Antibody Fv designs against a DUF2188 domain-containing protein

A tyrosine in a loop just beyond a helix, preceded by two glycines, was the most distinctive residue of this site on a DUF2188 domain-containing protein from Sphingomonadales. The rest of the site took in one face of that helix, several strand residues and a loop near the N-terminus. Every structure and binding outcome described here was computed, and none was measured.

The target sequence, possibly one domain of the protein: MTKTLPPKLPHARYIVLHHDGAWKINLNNSYYGPFATQAAAVESATATARQASEGGYPASVLLMKGTEFETLWTSEAA

The starting Fv: VH: QVQLVQSGAEVKKPGASVKVSCKASGYNFIFFPIHWVRQAPGQGLEWMGYIKPNNGTPKYNEKFKGKATMTSDTSASTAYMELSSLRSDDTAVYYCARRLPPPYPLDYWGQGTTVTVSS VL: DIVMTQSPSTLSASVGDRVTITCKASQSVSRYLAWYQQKPGKAPKLLISDASYLRSGVPSRFSGSGSGTEFTLTISSLQPDDFATYFCQQNYNNLYTFGQGTKLEIK

Folding the sequences together gives this model.
Amino acid sequence: MTKTLPPKLPHARYIVLHHDGAWKINLNNSYYGPFATQAAAVESATATARQASEGGYPASVLLMKGTEFETLWTSEAA
Amino acid sequence: QVQLVQSGAEVKKPGASVKVSCKASGYNFIFFPIHWVRQAPGQGLEWMGYIKPNNGTPKYNEKFKGKATMTSDTSASTAYMELSSLRSDDTAVYYCARRLPPPYPLDYWGQGTTVTVSS
Amino acid sequence: DIVMTQSPSTLSASVGDRVTITCKASQSVSRYLAWYQQKPGKAPKLLISDASYLRSGVPSRFSGSGSGTEFTLTISSLQPDDFATYFCQQNYNNLYTFGQGTKLEIK
């Protein structure tokens, strides 16, 4: 019997959004920011998501556009 | 190259206070709560609480309410813990540690700060 | 409060042995259980998260299992570097309670 494959860890989704004149990141219902630009928020979210991935958590960065989401980065292969 | 570097050892008399610092580098400080854990000589690990740098909100183990005050300075990427009204049984090594966002464990630890309280 | 109880408190073993350390929670913590290794004079090192997820850079001889209230850490073939104190920790209810520790000593 091999038990070498662990169960999947919870997916860490870093949602970049623009709200009330500022860029923010939402993770697990907590807001981080403000960021002056979308690029700054995305850079910070991606750096943080990579560290989560190094810790073994599947991670992704999503951009919120109105009611839709665009995946900007993911730790999982396509 | 995530790193937490703590302030140096302290020797204090009973009744005094001490403020231990924990400077973070290699990551975005505001996303990761900083936890404080103590270890009395020859004893196990005891969770004291955390500070959330994004909004300055602490959470304390009830045992340490009134004893410990946890704060952070986001411009300096530094967390602090102040212990008040020190007693000899506050003698311990005090660690800071970073948490990934909930519900994740403590993945990086500082080197520890020895606080000795003696007459 | 959730109380984490480890057994045994001290374990003597030889290089090459298979060792198992048990951690019991006073109420369910689901899979939110971590294992740490601590050597004298050093900070703890995270070995396993989410009961069974082996952290990057940790030797594959380490494994974790369990859920709910009972958890085990297993070292399949003990190496000299493994003599240390091991702690479990729940992170289910945002209170981060540690077990009392298990000291693994060379026989």
């Amino acid at each position: 019997m091999t038990k070498t494959l662990p169960p999947k860890l919870p997916h860490a989704r870093y949602i970049v959004l623009h709200h009330d004149g500022a860029w923010k990141i939402n993770l697990n219902n907590s807001y981080y920011g403000p960021f002056a630009t979308q690029a700054a928020a995305v850079e910070s979210a991606t750096a943080t998501a990579r560290q989560a991935s190094e810790g073994g958590y599947p991670a992704s960065v999503l951009l919120m556009k109105g009611t839709e989401f665009e995946t900007l980065w993911t730790s999982e292969a396509a | 190259q995530v790193q937490l570097v703590q302030s140096g050892a302290e020797v204090k008399k009973p009744g005094a206070s001490v403020k231990v610092s924990c400077k973070a580098s290699g990551y975005n400080f505001i996303f990761f709560p900083i936890h404080w854990v103590r270890q009395a000589p020859g004893q196990g690990l005891e969770w004291m609480g955390y500070i959330k740098p994004n909004n300055g909100t602490p959470k304390y183990n009830e045992k340490f309410k009134g004893k410990a005050t946890m704060t952070s300075d986001t411009s300096a990427s530094t967390a602090y813990m102040e212990l008040s009204s020190l007693r000899s049984d506050d003698t311990a090594v005090y660690y800071c540690a970073r948490r990934l966002p909930p519900p994740y464990p403590l993945d990086y630890w500082g080197q520890g700060t020895t606080v000795t309280v003696s007459s | 409060d959730i109380v984490m109880t480890q057994s045994p408190s001290t374990l003597s073993a030889s290089v090459g042995d298979r060792v198992t350390i048990t951690c019991k929670a006073s109420q369910s913590v689901s899979r939110y259980l971590a294992w740490y290794q601590q050597k004298p004079g050093k900070a703890p090192k995270l070995l396993i998260s989410d009961a069974s997820y082996l952290r990057s850079g940790v030797p594959s001889r380490f494994s974790g299992s369990g859920s709910g209230t009972e958890f085990t850490l297993t070292i399949s073939s003990l190496q000299p570097d493994d003599f240390a104190t091991y702690f479990c920790q729940q992170n289910y209810n945002n209170l981060y309670t540690f077990g009392q520790g298990t000291k693994l000593e060379i026989k």

Residues are numbered sequentially along each chain, without an antibody numbering scheme. In the starting model, CDR-H1 lay against the target helix and nearby strands, CDR-H2 met target Y32, CDR-H3 reached target P10, L27, N28 and Y57, and CDR-L2 covered target L9, G55 and G56. Each mutant was made from the best design up to that point, called the parent sequence.

The first mutant combined heavy P53T, heavy N54H and light Y53R. Heavy P53 had no stable contact, heavy N54 touched target Y32 and hydrogen-bonded to the backbone of target Y31, and light Y53 rested on target L9 and G56. The mutant was predicted to bind neither more strongly nor more weakly, so the parent sequence stayed. The histidine bonded to target S30 and the arginine to the backbone of target G56, but these gains may merely have replaced what was given up.

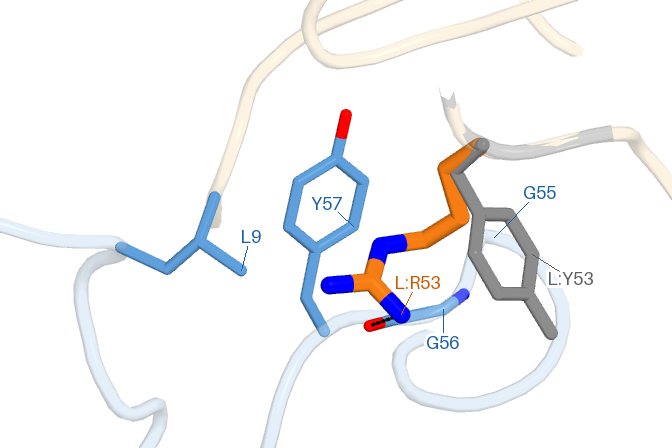
Light Y53R near target L9, G55, G56 and Y57, with the old binder laid onto the new pose, the old side chain gray, the new one orange and target residues blue. Throughout, dashed lines are the polar contacts of just the one model drawn; some don't hold up in repeat predictions, and the text doesn't count them.

Heavy L100W came with light R31I and R55Q. Heavy L100 had leaned on target Y57, light R55 had bonded to the backbone of target G55, and light R31 had no consistent partner. Under these mutations, predicted affinity went down, and they were dropped. The Fv could not be placed reliably on the target, so contacts offered no explanation.

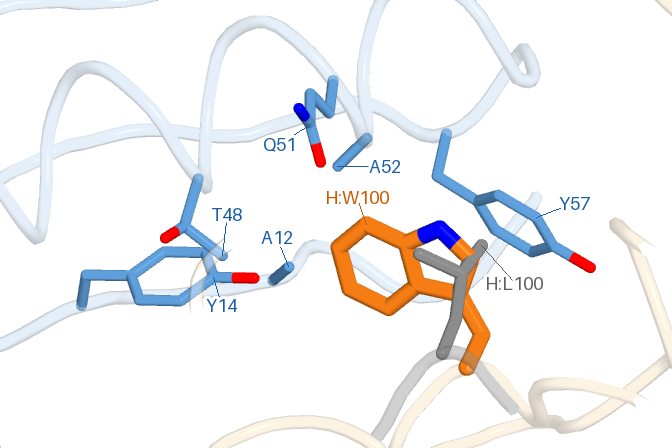
Heavy L100W among target A12, Y14, T48, Q51, A52 and Y57.

Heavy L100S changed only that leucine beside target Y57. With serine in place, the binder appeared in prediction to underperform the parent sequence, which was retained. Again no dependable pose emerged, though a small polar side chain would plausibly be a poor substitute for leucine against an aromatic ring.

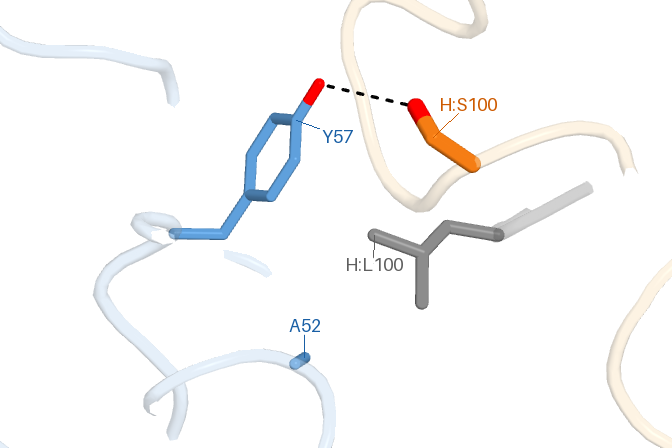
Heavy L100S beside target A52 and Y57.

Heavy P101H replaced a CDR-H3 proline that touched target L27. The modelled grip tightened, and this mutant became the parent sequence. The histidine kept target L27 and added target A12 and Y57, while heavy L100 shifted from target Y57 to A52. A projecting flat ring probably covered surface that the compact proline could not reach.

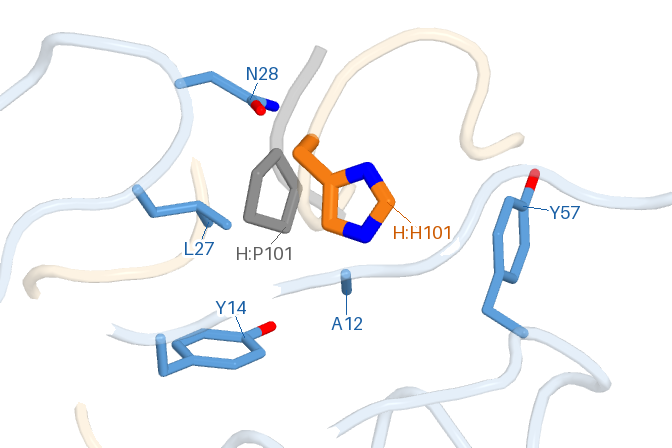
Heavy P101H with target A12, Y14, L27, N28 and Y57.

Heavy P105F altered another CDR-H3 proline, one that only grazed target Y57. The binder ended up with worse predicted binding, and the mutant was set aside. Phenylalanine also just brushed target Y57, while heavy L100, H101 and Y104 lost target A52, A12 and Y57 respectively. Heavy P102 picked up the latter two, so the loop seemed to have rearranged at a net cost.

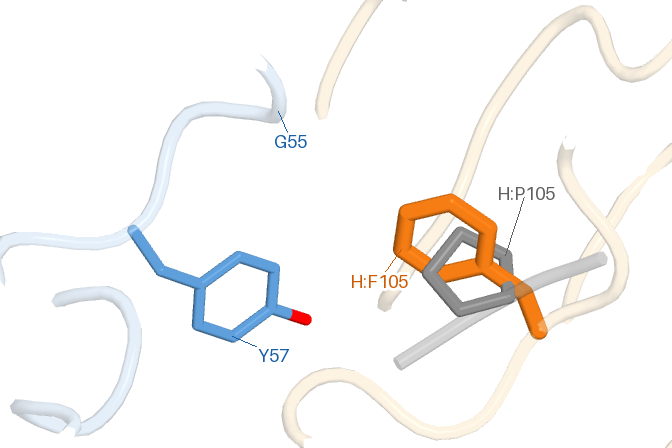
Heavy P105F next to target G55 and Y57.

Heavy P105F was then combined with heavy P103G and light Y53R. Heavy P103 had rested on target P10, heavy P105 had skimmed target Y57, and light Y53 had covered target L9, G55 and G56. With these mutations computed affinity rose, and all three were carried forward. Heavy G103 and F105 made only glancing contact and light R53 touched target L9, but heavy P102 settled on target P10 and A12, and heavy L100 returned to target Y57. Glycine may have let the loop accommodate a phenylalanine that had been unfavorable alone, although no single mutation could be credited.

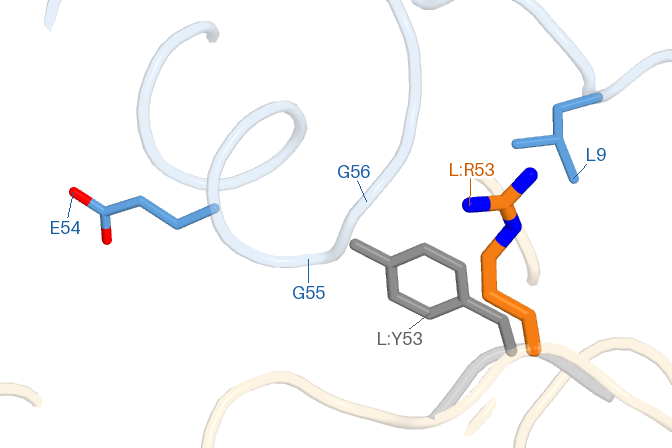
Light Y53R with target L9, E54, G55 and G56.

The heavy H101Y mutant was built from this parent sequence, in which the histidine touched target L27. It was the stronger predicted binder and took over as parent. Tyrosine lay against target A12, L27 and N28, suggesting that its larger ring spanned this largely nonpolar patch more fully.

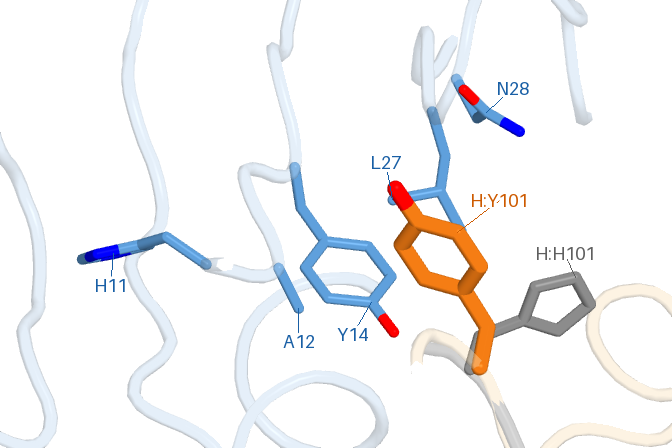
Heavy H101Y among target H11, A12, Y14, L27 and N28.

Heavy N54H was paired with light N91Y in CDR-L3. The heavy asparagine touched target Y32, and the light one had no lasting contact. Under this pair, predicted affinity held steady, and neither mutation was kept. The histidine still met target Y32 and light Y91 found no partner, consistent with an interface that changed little.

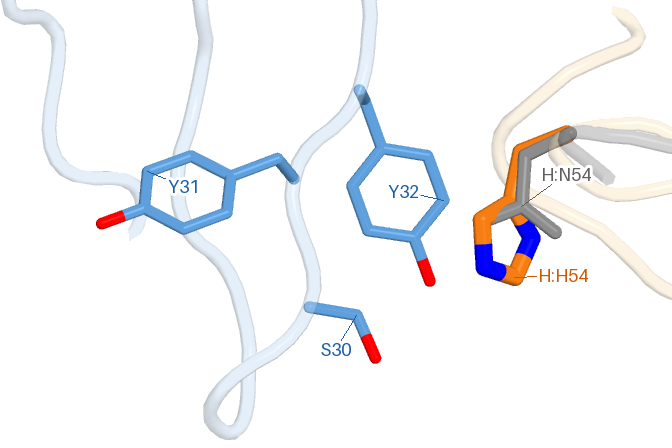
Heavy N54H beside target S30, Y31 and Y32.

Heavy Y101P restored the original proline where tyrosine had met target A12, L27 and N28. With proline in place, the binder was predicted to fall short of the parent sequence, and tyrosine stayed. Proline only skimmed target Y14, L27 and A52, which supported the idea that this patch rewarded an aromatic ring.

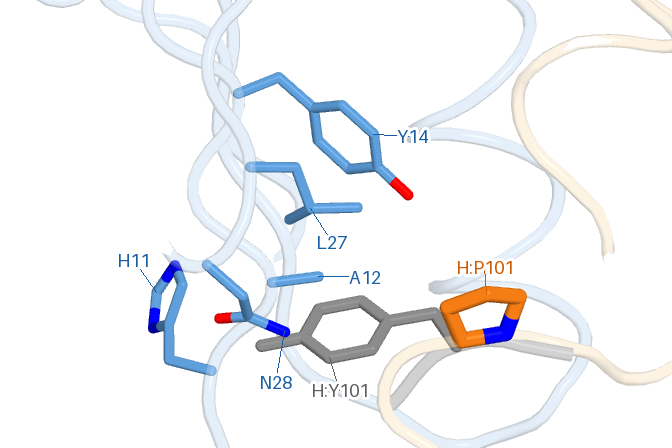
Heavy Y101P with target H11, A12, Y14, L27 and N28.

Light R53N shortened a CDR-L2 arginine that by now touched target L9 and G56 and hydrogen-bonded to target Y57 and the backbone of target G55 and G56. The modelled grip loosened, so arginine was retained. Asparagine kept target L9 and the bond to G55 but lost target G56 and Y57. It likely lacked the reach and the spread of hydrogen-bond donors to engage the whole turn.

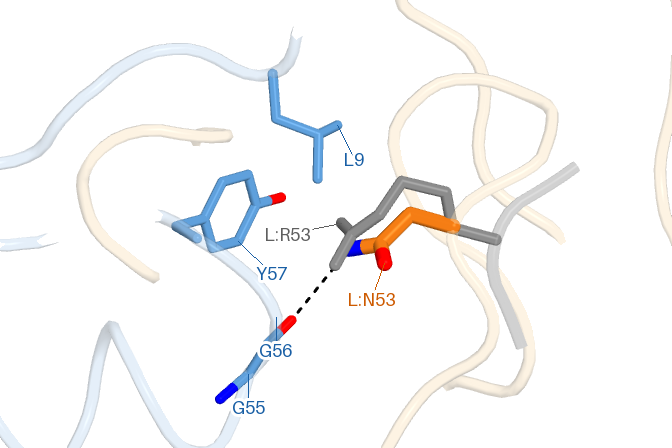
Light R53N against target L9, G55, G56 and Y57.

Heavy P102L replaced the proline seated on target P10, A12 and Y57. This binder ended up far worse in predicted binding and was discarded. Leucine touched the same residues, but heavy Y101 lost target A12, light D50 no longer lay against target Y57, and light R53 lost its bond to target G56. The bulkier side chain, or a less constrained backbone, may have unsettled these neighbors.

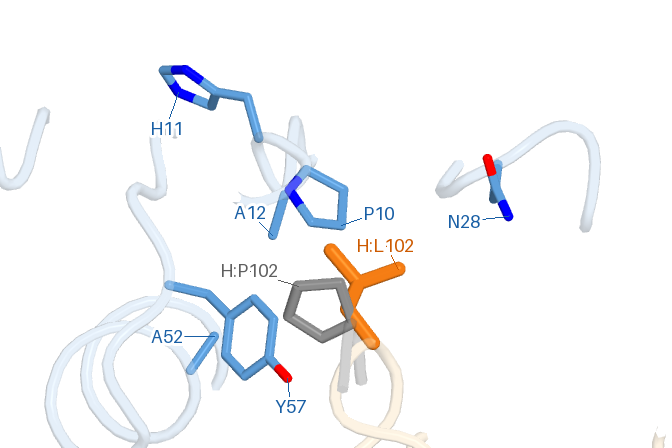
Heavy P102L among target P10, H11, A12, N28, A52 and Y57.

Heavy F31Y added a hydroxyl to the CDR-H1 ring lying on target I25, Y32 and T48. Computed affinity fell sharply, and phenylalanine stayed. Tyrosine kept those contacts and even gained a hydrogen bond to target S44, so the contacts alone did not explain the loss. Burying a hydroxyl in a snug, mostly nonpolar pocket may have cost more than the bond repaid.

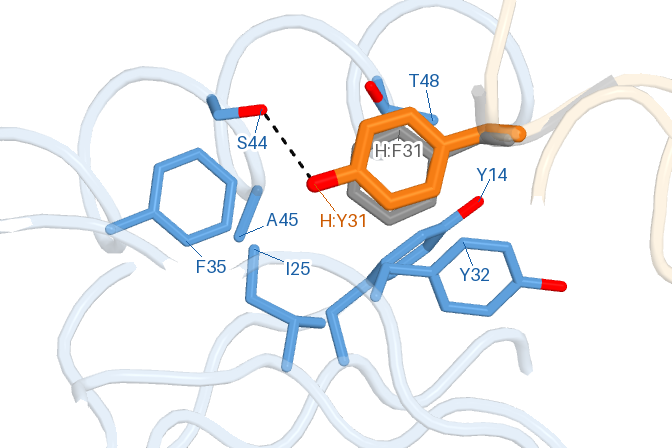
Heavy F31Y with target Y14, I25, Y32, F35, S44, A45 and T48.

A mutant carrying heavy P102N and G103S was built next, changing the proline on target P10, A12 and Y57 and the glycine that brushed target Y57. It was by far the weaker predicted binder and was not kept. Heavy N102 gave up the proline's packing for a backbone hydrogen bond to target Y57, heavy S103 lay against that tyrosine, and light D50 lost hold of it. The proline and glycine probably shaped the loop together, though the two mutations were not separated.

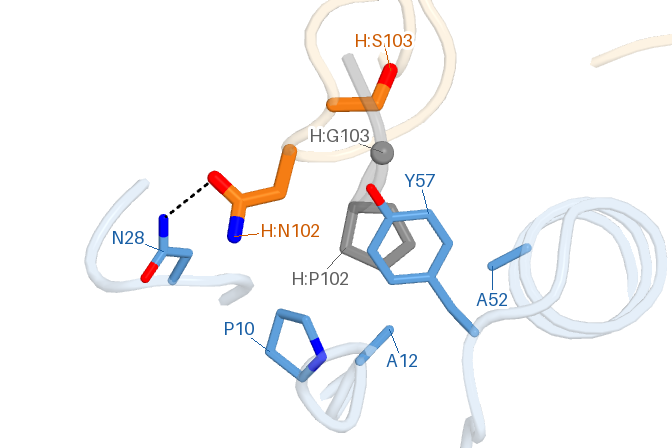
Heavy P102N and G103S near target P10, A12, N28, A52 and Y57.

Heavy N54H returned with light N94D in CDR-L3. Heavy N54 touched target Y32, while light N94 had no regular target partner. Under these mutations predicted affinity went up, and both entered the parent sequence. The contacts did not show why, since histidine still met target Y32 and aspartate made no stable contact. Earlier mutants containing heavy N54H had been neutral, which hinted at a role for the added negative charge, but neither mutation was tested alone.

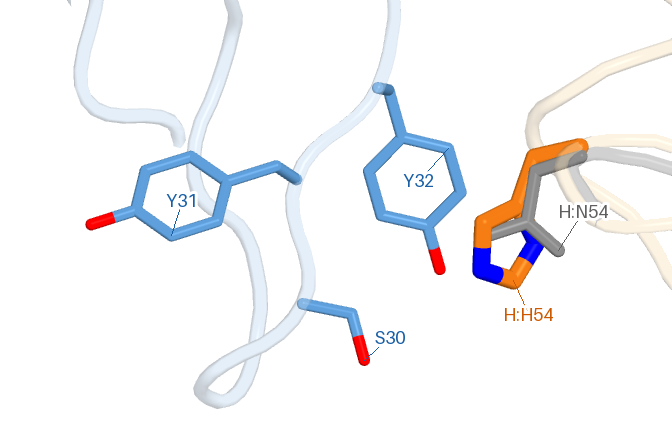
Heavy N54H alongside target S30, Y31 and Y32.

Heavy R98N and light R55T replaced arginines that hydrogen-bonded to target Q51 and the backbone of target G55, respectively. With both in place, the binder was predicted to trail the parent sequence by a wide margin, and the arginines stayed. No trustworthy pose was obtained. The shorter side chains may have failed to reach their partners, but the loss could not be assigned to either.

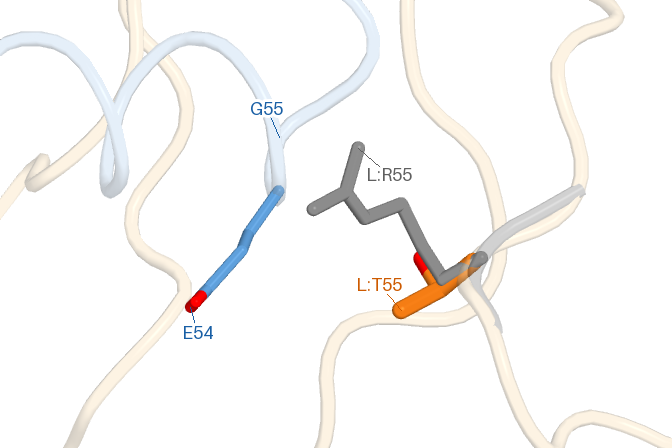
Light R55T near target E54 and G55, with the mutant laid onto the earlier design's pose.

Heavy H54N, Y101P and F105A were made together. The histidine had touched target Y32, the tyrosine target A12, L27 and N28, and the phenylalanine by now target Y57. The modelled grip loosened greatly, and the parent sequence stood. Heavy N54 kept target Y32, but heavy P101 made only faint contact, heavy A105 had no steady partner, and heavy Y104 lost a hydrogen bond to target N28. Removing both aromatic rings from CDR-H3 plausibly contributed.

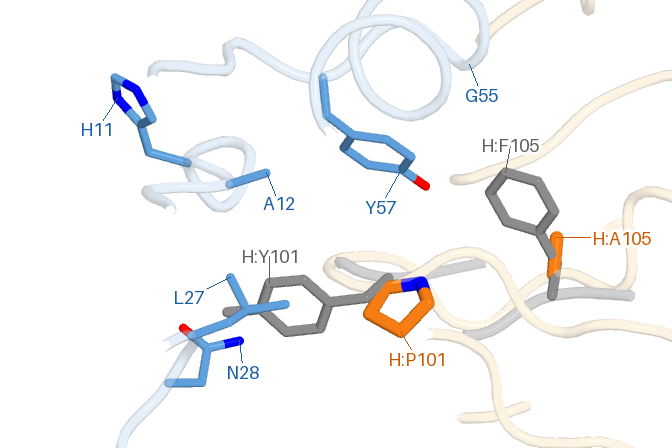
Heavy Y101P and F105A with target H11, A12, L27, N28, G55 and Y57.

Heavy Y101P was also made alone in this parent sequence, again replacing the ring on target A12, L27 and N28. The binder ended up with weaker predicted binding, and the mutation was dropped. Proline just grazed target Y14 and A52, heavy L100 left target Y57, and heavy Y104 lost its bond to target N28. The tyrosine thus seemed to position its neighbors as well as make contacts of its own.

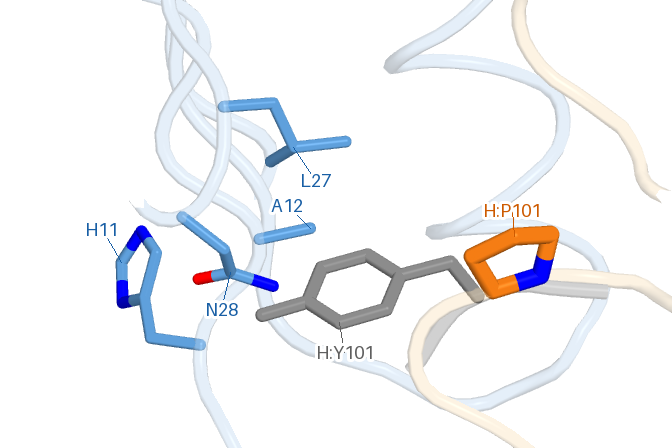
Heavy Y101P beside target H11, A12, L27 and N28.

The best design overall carried heavy N54H, P101Y, P103G and P105F with light Y53R and N94D. It was predicted to bind far better than the starting Fv, and its interface was modelled with confidence.

Its sequence: VH: QVQLVQSGAEVKKPGASVKVSCKASGYNFIFFPIHWVRQAPGQGLEWMGYIKPHNGTPKYNEKFKGKATMTSDTSASTAYMELSSLRSDDTAVYYCARRLYPGYFLDYWGQGTTVTVSS VL: DIVMTQSPSTLSASVGDRVTITCKASQSVSRYLAWYQQKPGKAPKLLISDASRLRSGVPSRFSGSGSGTEFTLTISSLQPDDFATYFCQQNYNDLYTFGQGTKLEIK

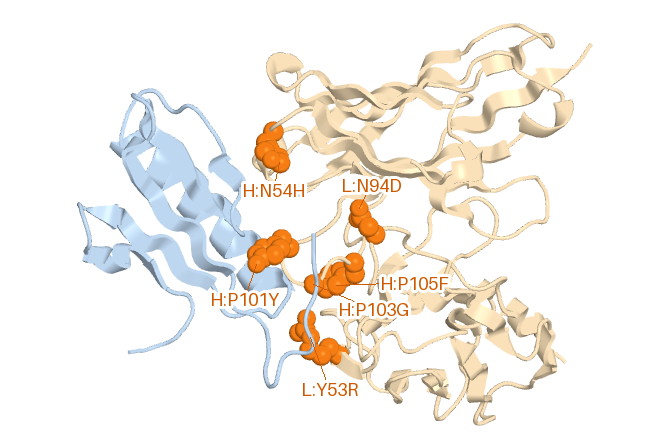
The whole final complex, with the target pale blue, the binder pale orange and the side chains that differ from the start as orange spheres.

The predictions favored a binder that surrounded target Y57 from both chains, with nonpolar heavy L100, P102 and F105 packed against it and light D50 and R53 supplying hydrogen bonds. They favored an aromatic ring at heavy 101 over target A12, L27 and N28, with tyrosine ahead of histidine and both ahead of proline. Heavy F105 was favored only in the company of heavy G103 and light R53. The backbone at target G55 and G56 appeared to suit long hydrogen-bond donors, with arginine ahead of asparagine at light 53. Along the helix, the preferred designs kept phenylalanine at heavy 31 and arginines at heavy 98 and light 55, though the evidence for those arginines came from combined mutations, as did that for heavy H54 and light D94.

The predictions argued against a hydroxyl on heavy F31, serine at heavy 100, replacing heavy P102, and shortening the interface arginines. A new hydrogen bond was no guarantee of better predicted binding, whereas fuller aromatic coverage at heavy 101 was consistently favored.